The binder covers a largely helical surface of a DUF6362 domain-containing protein from Pseudomonadota. The site runs from acidic side chains near the target's N-terminus to a cluster of basic and aromatic ones, with the C-terminal end of the chain along one edge.

The target sequence is: MTDWTPAMVEERLAVAALVLKRMPEPRRQGYFSTWPEIVHSFGDKVGQEPKPMRVLPSPQDISRMEETLTWTACLEPLDGKIVWMKAHGERWKEICWAVGLRRSAAHQHWQYGLSVIALTLNRRSFNRSLSKRKVIALATGA

The starting design is a 69-residue minibinder: MKKEILTQEQFNGLYYLIDDYEFEANDDGEFYEKFSELKRRVIRGEYESYKDIFNEAIELHEEFVKKLR

Predicted complex (target, then binder):
Amino acid sequence: MTDWTPAMVEERLAVAALVLKRMPEPRRQGYFSTWPEIVHSFGDKVGQEPKPMRVLPSPQDISRMEETLTWTACLEPLDGKIVWMKAHGERWKEICWAVGLRRSAAHQHWQYGLSVIALTLNRRSFNRSLSKRKVIALATGA
Amino acid sequence: MKKEILTQEQFNGLYYLIDDYEFEANDDGEFYEKFSELKRRVIRGEYESYKDIFNEAIELHEEFVKKLR
Repeated sequence: MTDWTPAMVEERLAVAALVLKRMPEPRRQGYFSTWPEIVHSFGDKVGQEPKPMRVLPSPQDISRMEETLTWTACLEPLDGKIVWMKAHGERWKEICWAVGLRRSAAHQHWQYGLSVIALTLNRRSFNRSLSKRKVIALATGA
Repeated sequence: MKKEILTQEQFNGLYYLIDDYEFEANDDGEFYEKFSELKRRVIRGEYESYKDIFNEAIELHEEFVKKLR
């Protein structure tokens, strides 16, 4: 079975985030260079904690991570932000604060974002006026 | 290790159950991470049977709820 599910998308995004954390600081900067002021304001020290850099990602790991970084292009900016914050291990409290949503709403946006990615990877179109719940079911079902 | 092939309904049920438990445990970092790891095991197929992984999820959640008392 080669069809993407929201669960598979979640796993790949989490792996991509871990690979990114293992990258040397200069290369990590290249992926997110357009938002340094945001990093200074609320996430500054999260990426600065020293980690053992003894095991670098393999070239295959890097290639998979780079492909995965393109997946959020199909999402509305709000959903993309939630999806990436969750993949990086941000807690729901921090996500909610950053995007101005309550926990249940942010959680639903996250599930929806994963579902839209899954449907896009499967080359499935869907009715954009469907509720988030129905889109999630469509991506999981079937 | 023998690996049961789950139906789509079994897999989806496990995934969303554990995702709900992870969400509930947000304020407890230890349990949050434990549920996150369990969810990843379901996704990766790292279990022997549906019953075993379902029972792991229920037992972990019971431990979490007991902690909240």

Helix 1 of the binder stretches from target T140, past A7 and E10, to W92, R103 and H107. The loop that follows meets target R91, W92 and R103, and helix 2 returns past target K86 toward E11. All effects on binding are estimated from modeled structures, and neither the effects nor the structures have been tested experimentally. Each variant is made from the running best, initially the starting design, and compared with it.

## E59N

The mutation E59N, in helix 3, leaves predicted affinity about the same. Neither glutamate nor asparagine makes a lasting contact with the target, which probably explains why removing this charge matters so little. The starting design is retained.

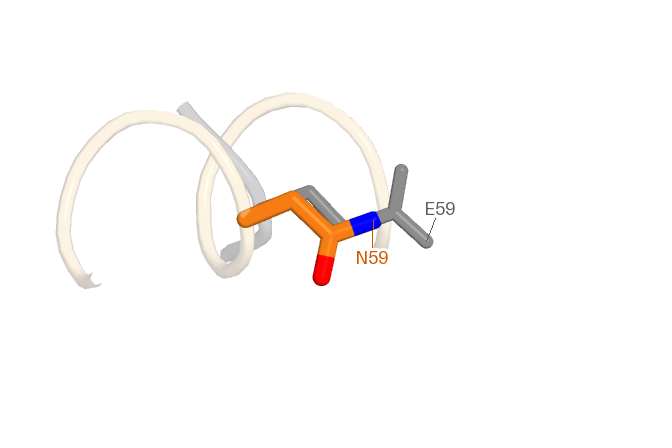
The E59N site has no target residue near enough to draw; in the close-ups, old side chains are gray, new ones orange and target residues blue. Throughout, dashed lines are the polar contacts of just the one model drawn; some don't hold up in repeat predictions, and the text doesn't count them.

## I43M

With I43M in helix 2, predicted affinity falls. Isoleucine rests against target A7 and E11, whereas methionine lies against E10 and E11. The compact, branched side chain may fit beside the small alanine better than a long, flexible one, and I43 stays.

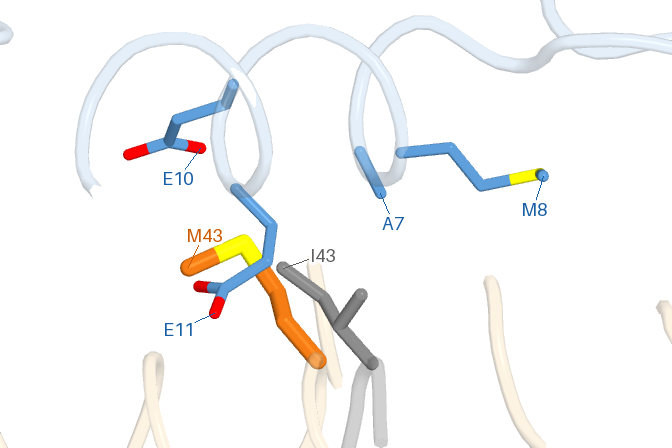
I43M is shown with target A7, M8, E10 and E11.

## F11S and E22Q

Combining F11S and E22Q in helix 1 gives a variant that scores far below the running best. Binder F11 originally covers target A7, and binder E22 forms a salt bridge with target K86. The variant cannot be placed reliably on the target. Losing nonpolar cover, losing a charge pair, or both could be responsible, and neither mutation is kept.

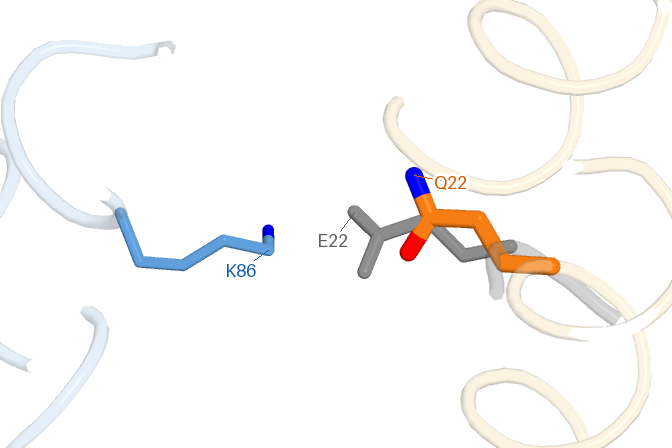
E22Q is shown beside target K86.

## R40I

Predicted affinity rises with R40I in helix 2. Arginine's salt bridge to target E11 gives way to isoleucine packing against the same residue. Since binder R44 already pairs with E11, a second positive charge may be worth less than cover for the glutamate's nonpolar stem. Elsewhere, binder Y32 gains a hydrogen bond to the backbone of target E90, and binder N12 loses one to that of target T140. R40I is carried forward.

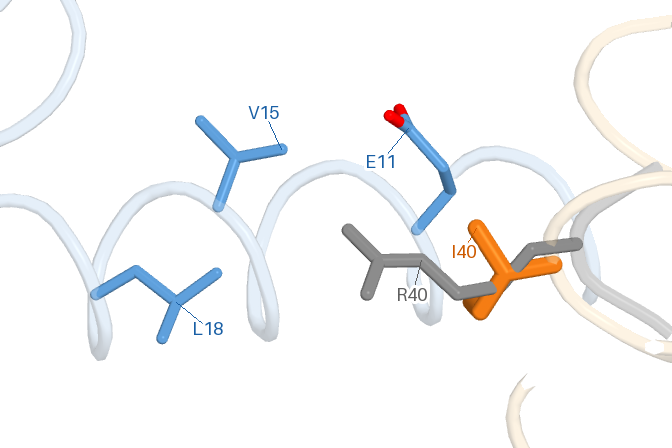
R40I is shown with target E11, V15 and L18.

## I40R and R44H

The reversion I40R, together with R44H one turn along helix 2, is strongly disfavored by the calculation. The restored arginine finds no stable partner, so the packing of I40 on target E11 goes unreplaced. Histidine touches and hydrogen-bonds to E11 but lacks the salt bridge of R44. Leaving E11 without a charged partner at either position plausibly adds to the cost of losing isoleucine. Both mutations are discarded.

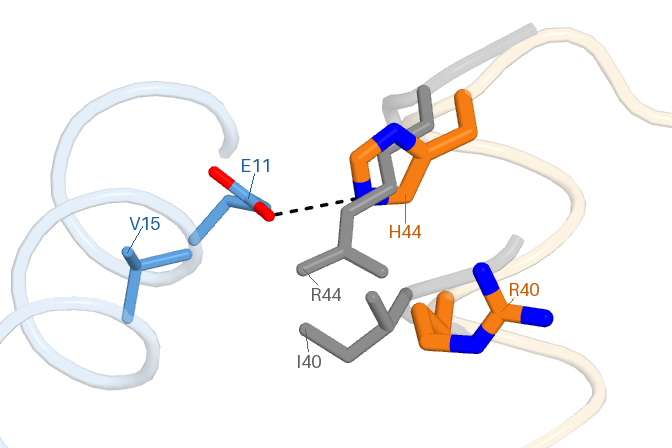
I40R and R44H are shown with target E11 and V15.

## K39V

Predicted affinity is far lower with K39V in helix 2. The lysine lies along target E10 and forms a salt bridge with it, although it also sits near the like charge of target K86. With valine, no dependable binding arrangement emerges. The pairing with E10 appears to outweigh any repulsion, and K39 is retained.

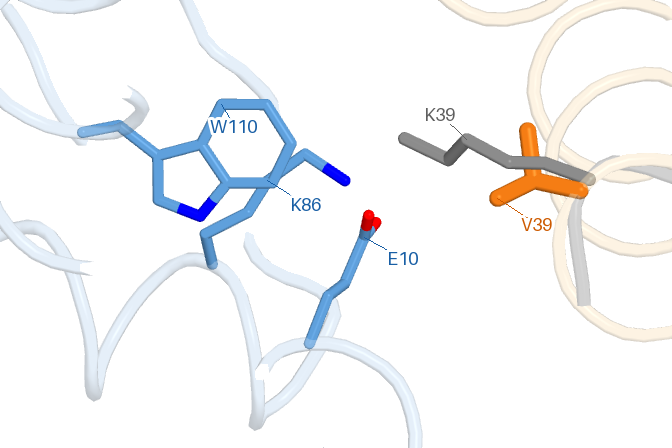
K39V is overlaid on the earlier design's pose, with target E10, K86 and W110.

## D27E and G29D

A variant carrying D27E in the loop and G29D in helix 2 scores above the running best. Glutamate preserves the salt bridge from position 27 to target R103, while aspartate forms a new one with target R91, which glycine only grazed. Binder F23 gains a backbone hydrogen bond to R103, the bond from binder N12 to target T140 returns, and that from binder Y32 to target E90 disappears. The added charge pair is a plausible cause, but neither mutation is tested alone. Both are carried forward.

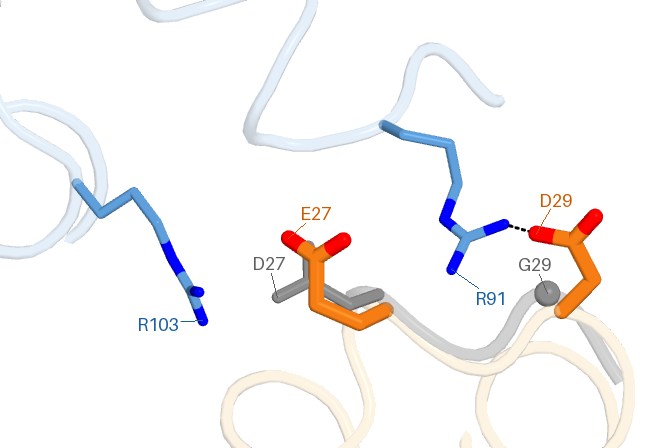
D27E and G29D are shown with target R91 and R103.

## F23N

At the end of helix 1, F23N is expected to hurt binding severely. Phenylalanine nestles against target W92, R103 and H107, whose flat groups suit an aromatic neighbor. Small, polar asparagine probably cannot fill that space, and the modeled complex becomes uncertain. F23 stays.

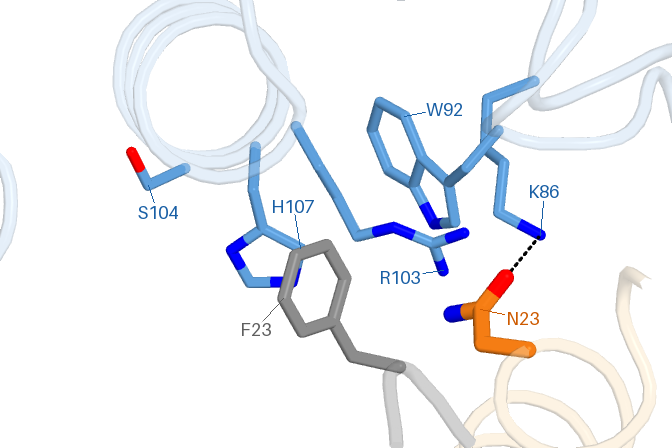
F23N is shown among target K86, W92, R103, S104 and H107.

## R44A

Predicted affinity falls sharply with R44A in helix 2. Arginine supplies both packing and a salt bridge at target E11, and the alanine variant has no well-defined position on the target. Together with the earlier histidine variant, this suggests that E11 needs a long, positively charged partner here. The mutation is dropped.

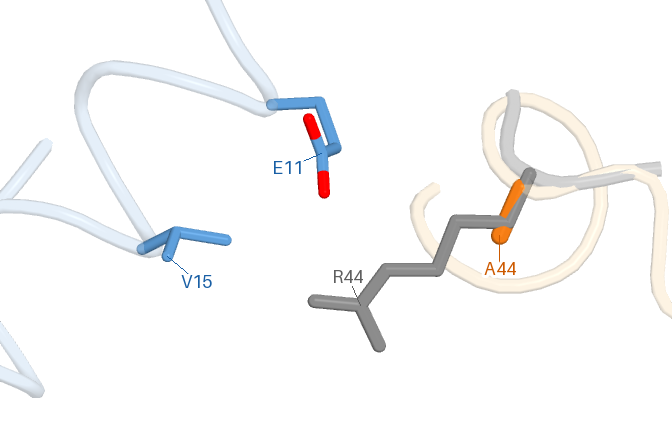
R44A is shown with target E11 and V15.

## E27A and K39Y

The calculation strongly disfavors E27A in the loop combined with K39Y in helix 2. The original side chains form salt bridges with target R103 and E10, respectively. Neither replacement is charged, and no trustworthy complex results. Given the outcome of K39V, losing lysine may be enough to explain this, leaving the effect of E27A unresolved. Neither is adopted.

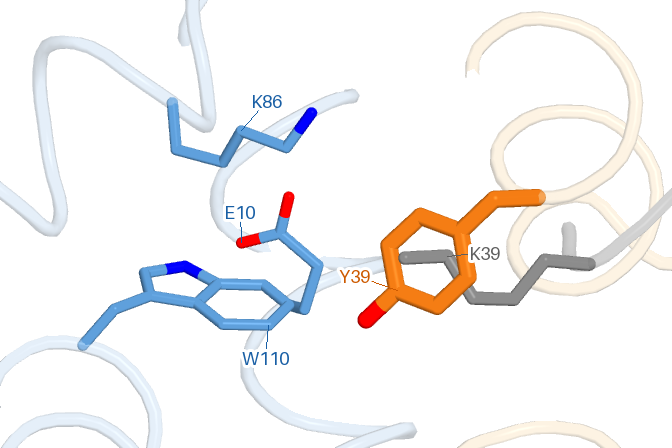
K39Y is shown with target E10, K86 and W110.

## N26D

Predicted affinity is higher with the loop mutation N26D. Asparagine already lies against target W92 and R103, hydrogen-bonds to the W92 backbone, and uses its own backbone to bond with target R91. Aspartate keeps these hydrogen bonds and adds one to the backbone of target K93, along with packing on R91 and a salt bridge to R103. A carboxylate of nearly the same size seems well suited to backbone amides flanked by arginines. Although binder N12 and Y16 each lose a contact with target T140, N26D joins the running best.

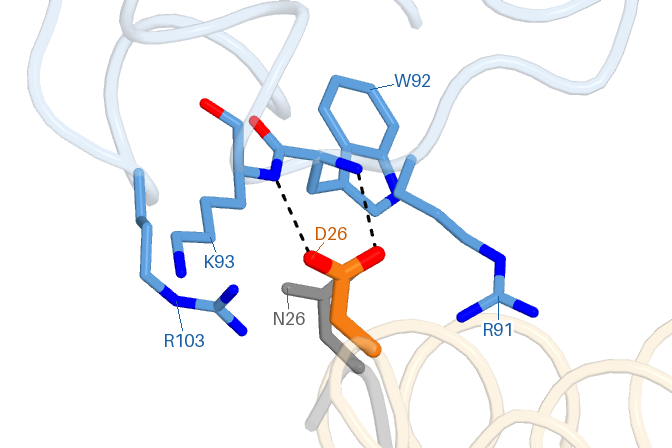
N26D is shown with target R91, W92, K93 and R103.

## E33M

The helix 2 variant E33M scores about level with the running best. Glutamate forms a salt bridge with target R91, which methionine merely brushes. That bridge may be dispensable because binder D26, D29 and Y32 also engage R91. The running best keeps E33.

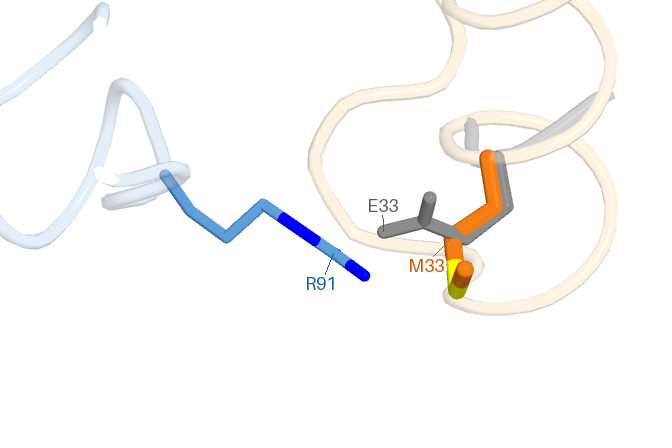
E33M is shown beside target R91.

## Q8E and K39V

When Q8E in helix 1 accompanies K39V in helix 2, predicted affinity falls steeply. In the running best, Q8 touches target G141 and K39 pairs with target E10; the variant's contacts cannot be assigned with confidence. K39V alone caused a large predicted loss in an earlier design, so Q8E evidently fails to rescue it, though its own effect is unknown. Both are set aside.

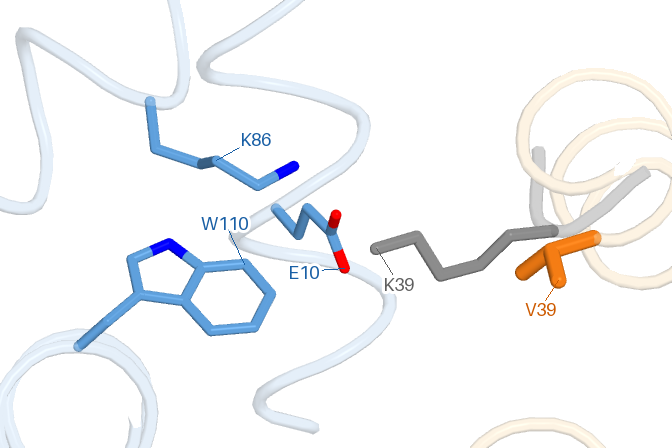
K39V is superimposed on the earlier design's pose, beside target E10, K86 and W110.

## D29E

Predicted affinity is essentially unchanged by D29E in helix 2. The longer glutamate leans against target R91 without aspartate's salt bridge. Packing and a nearby negative charge may compensate, or that particular bridge may contribute little. D29 remains.

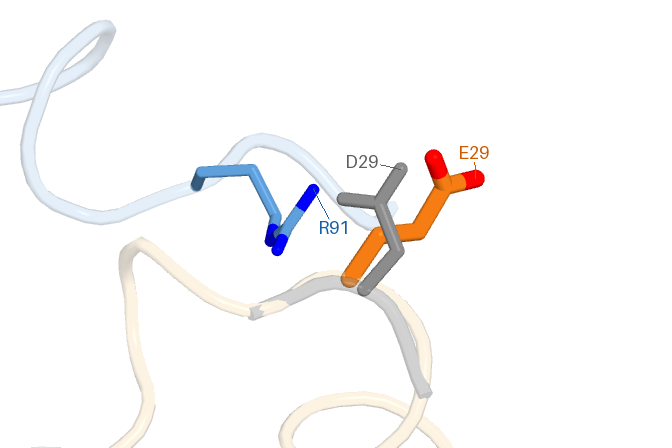
D29E is shown beside target R91.

## F23Y and D26E

Together, F23Y in helix 1 and D26E in the loop score below the running best. Tyrosine preserves the contacts of phenylalanine and adds a hydrogen bond to the backbone of target S104. Glutamate switches the salt bridge at position 26 from target R103 to R91, and binder E33 loses its own bridge to R91. Binder N12 and Y16 regain contacts with target T140. The rearranged charge pairs may outweigh these gains, but this variant alone cannot apportion the loss. It is not kept.

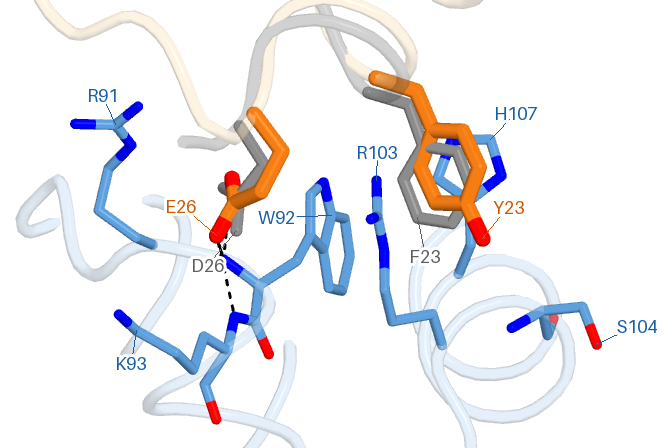
F23Y and D26E are shown with target R91, W92, K93, R103, S104 and H107.

## D26E

On its own, D26E is expected to hurt binding. Glutamate retains the hydrogen bonds to the backbone of target W92 and K93, and the contacts with target T140 return, but the salt bridge again moves from R103 to R91. The shorter aspartate probably places its charge better between that backbone and R103. D26E could thus account for the preceding result without any harm from tyrosine, and D26 is retained.

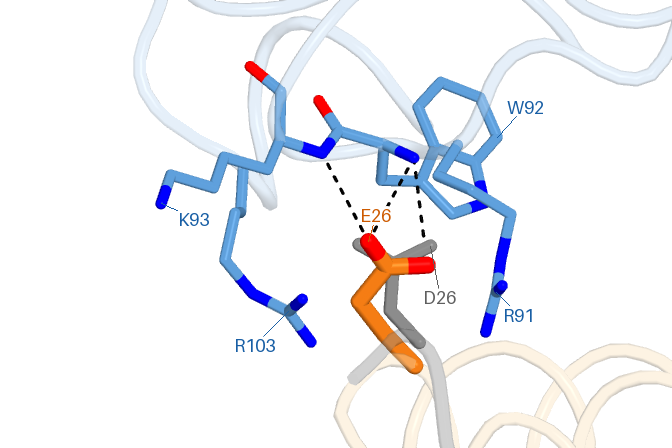
D26E is shown with target R91, W92, K93 and R103.

## The resulting interface

The best design overall carries N26D, D27E, G29D and R40I. Its predicted affinity is far higher than that of the starting design, and its interface is modeled with confidence.

Its sequence is: MKKEILTQEQFNGLYYLIDDYEFEADEDDEFYEKFSELKIRVIRGEYESYKDIFNEAIELHEEFVKKLR

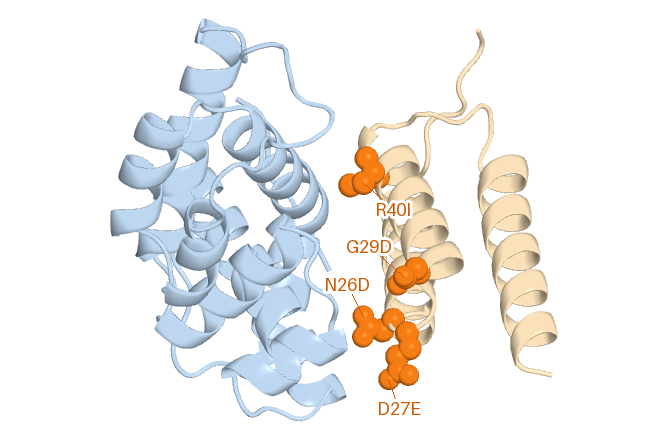
The whole final complex is shown with the target in pale blue, the binder in pale orange and the side chains that differ from the start as orange spheres.

Against the target's acidic helix, the predictions favor long, positive side chains at binder positions 39 and 44, pairing with E10 and E11, and branched nonpolar ones at 40 and 43. Against the basic and aromatic cluster, they favor an aromatic ring at 23 and a short acid at 26 that reaches both the target backbone and R103. Binder F11 on target A7 and binder E22 beside target K86 also appear worth preserving, although they are only changed together.

The calculation is more tolerant around target R91, accepting either acid at binder position 29 and methionine at 33. The role of binder E27 is unsettled, as it is not among the final contacts. What the predictions disfavor is removing the positive charge at 39 or 44, replacing the ring at 23 with a small polar group, or introducing a longer side chain at 26 or 43.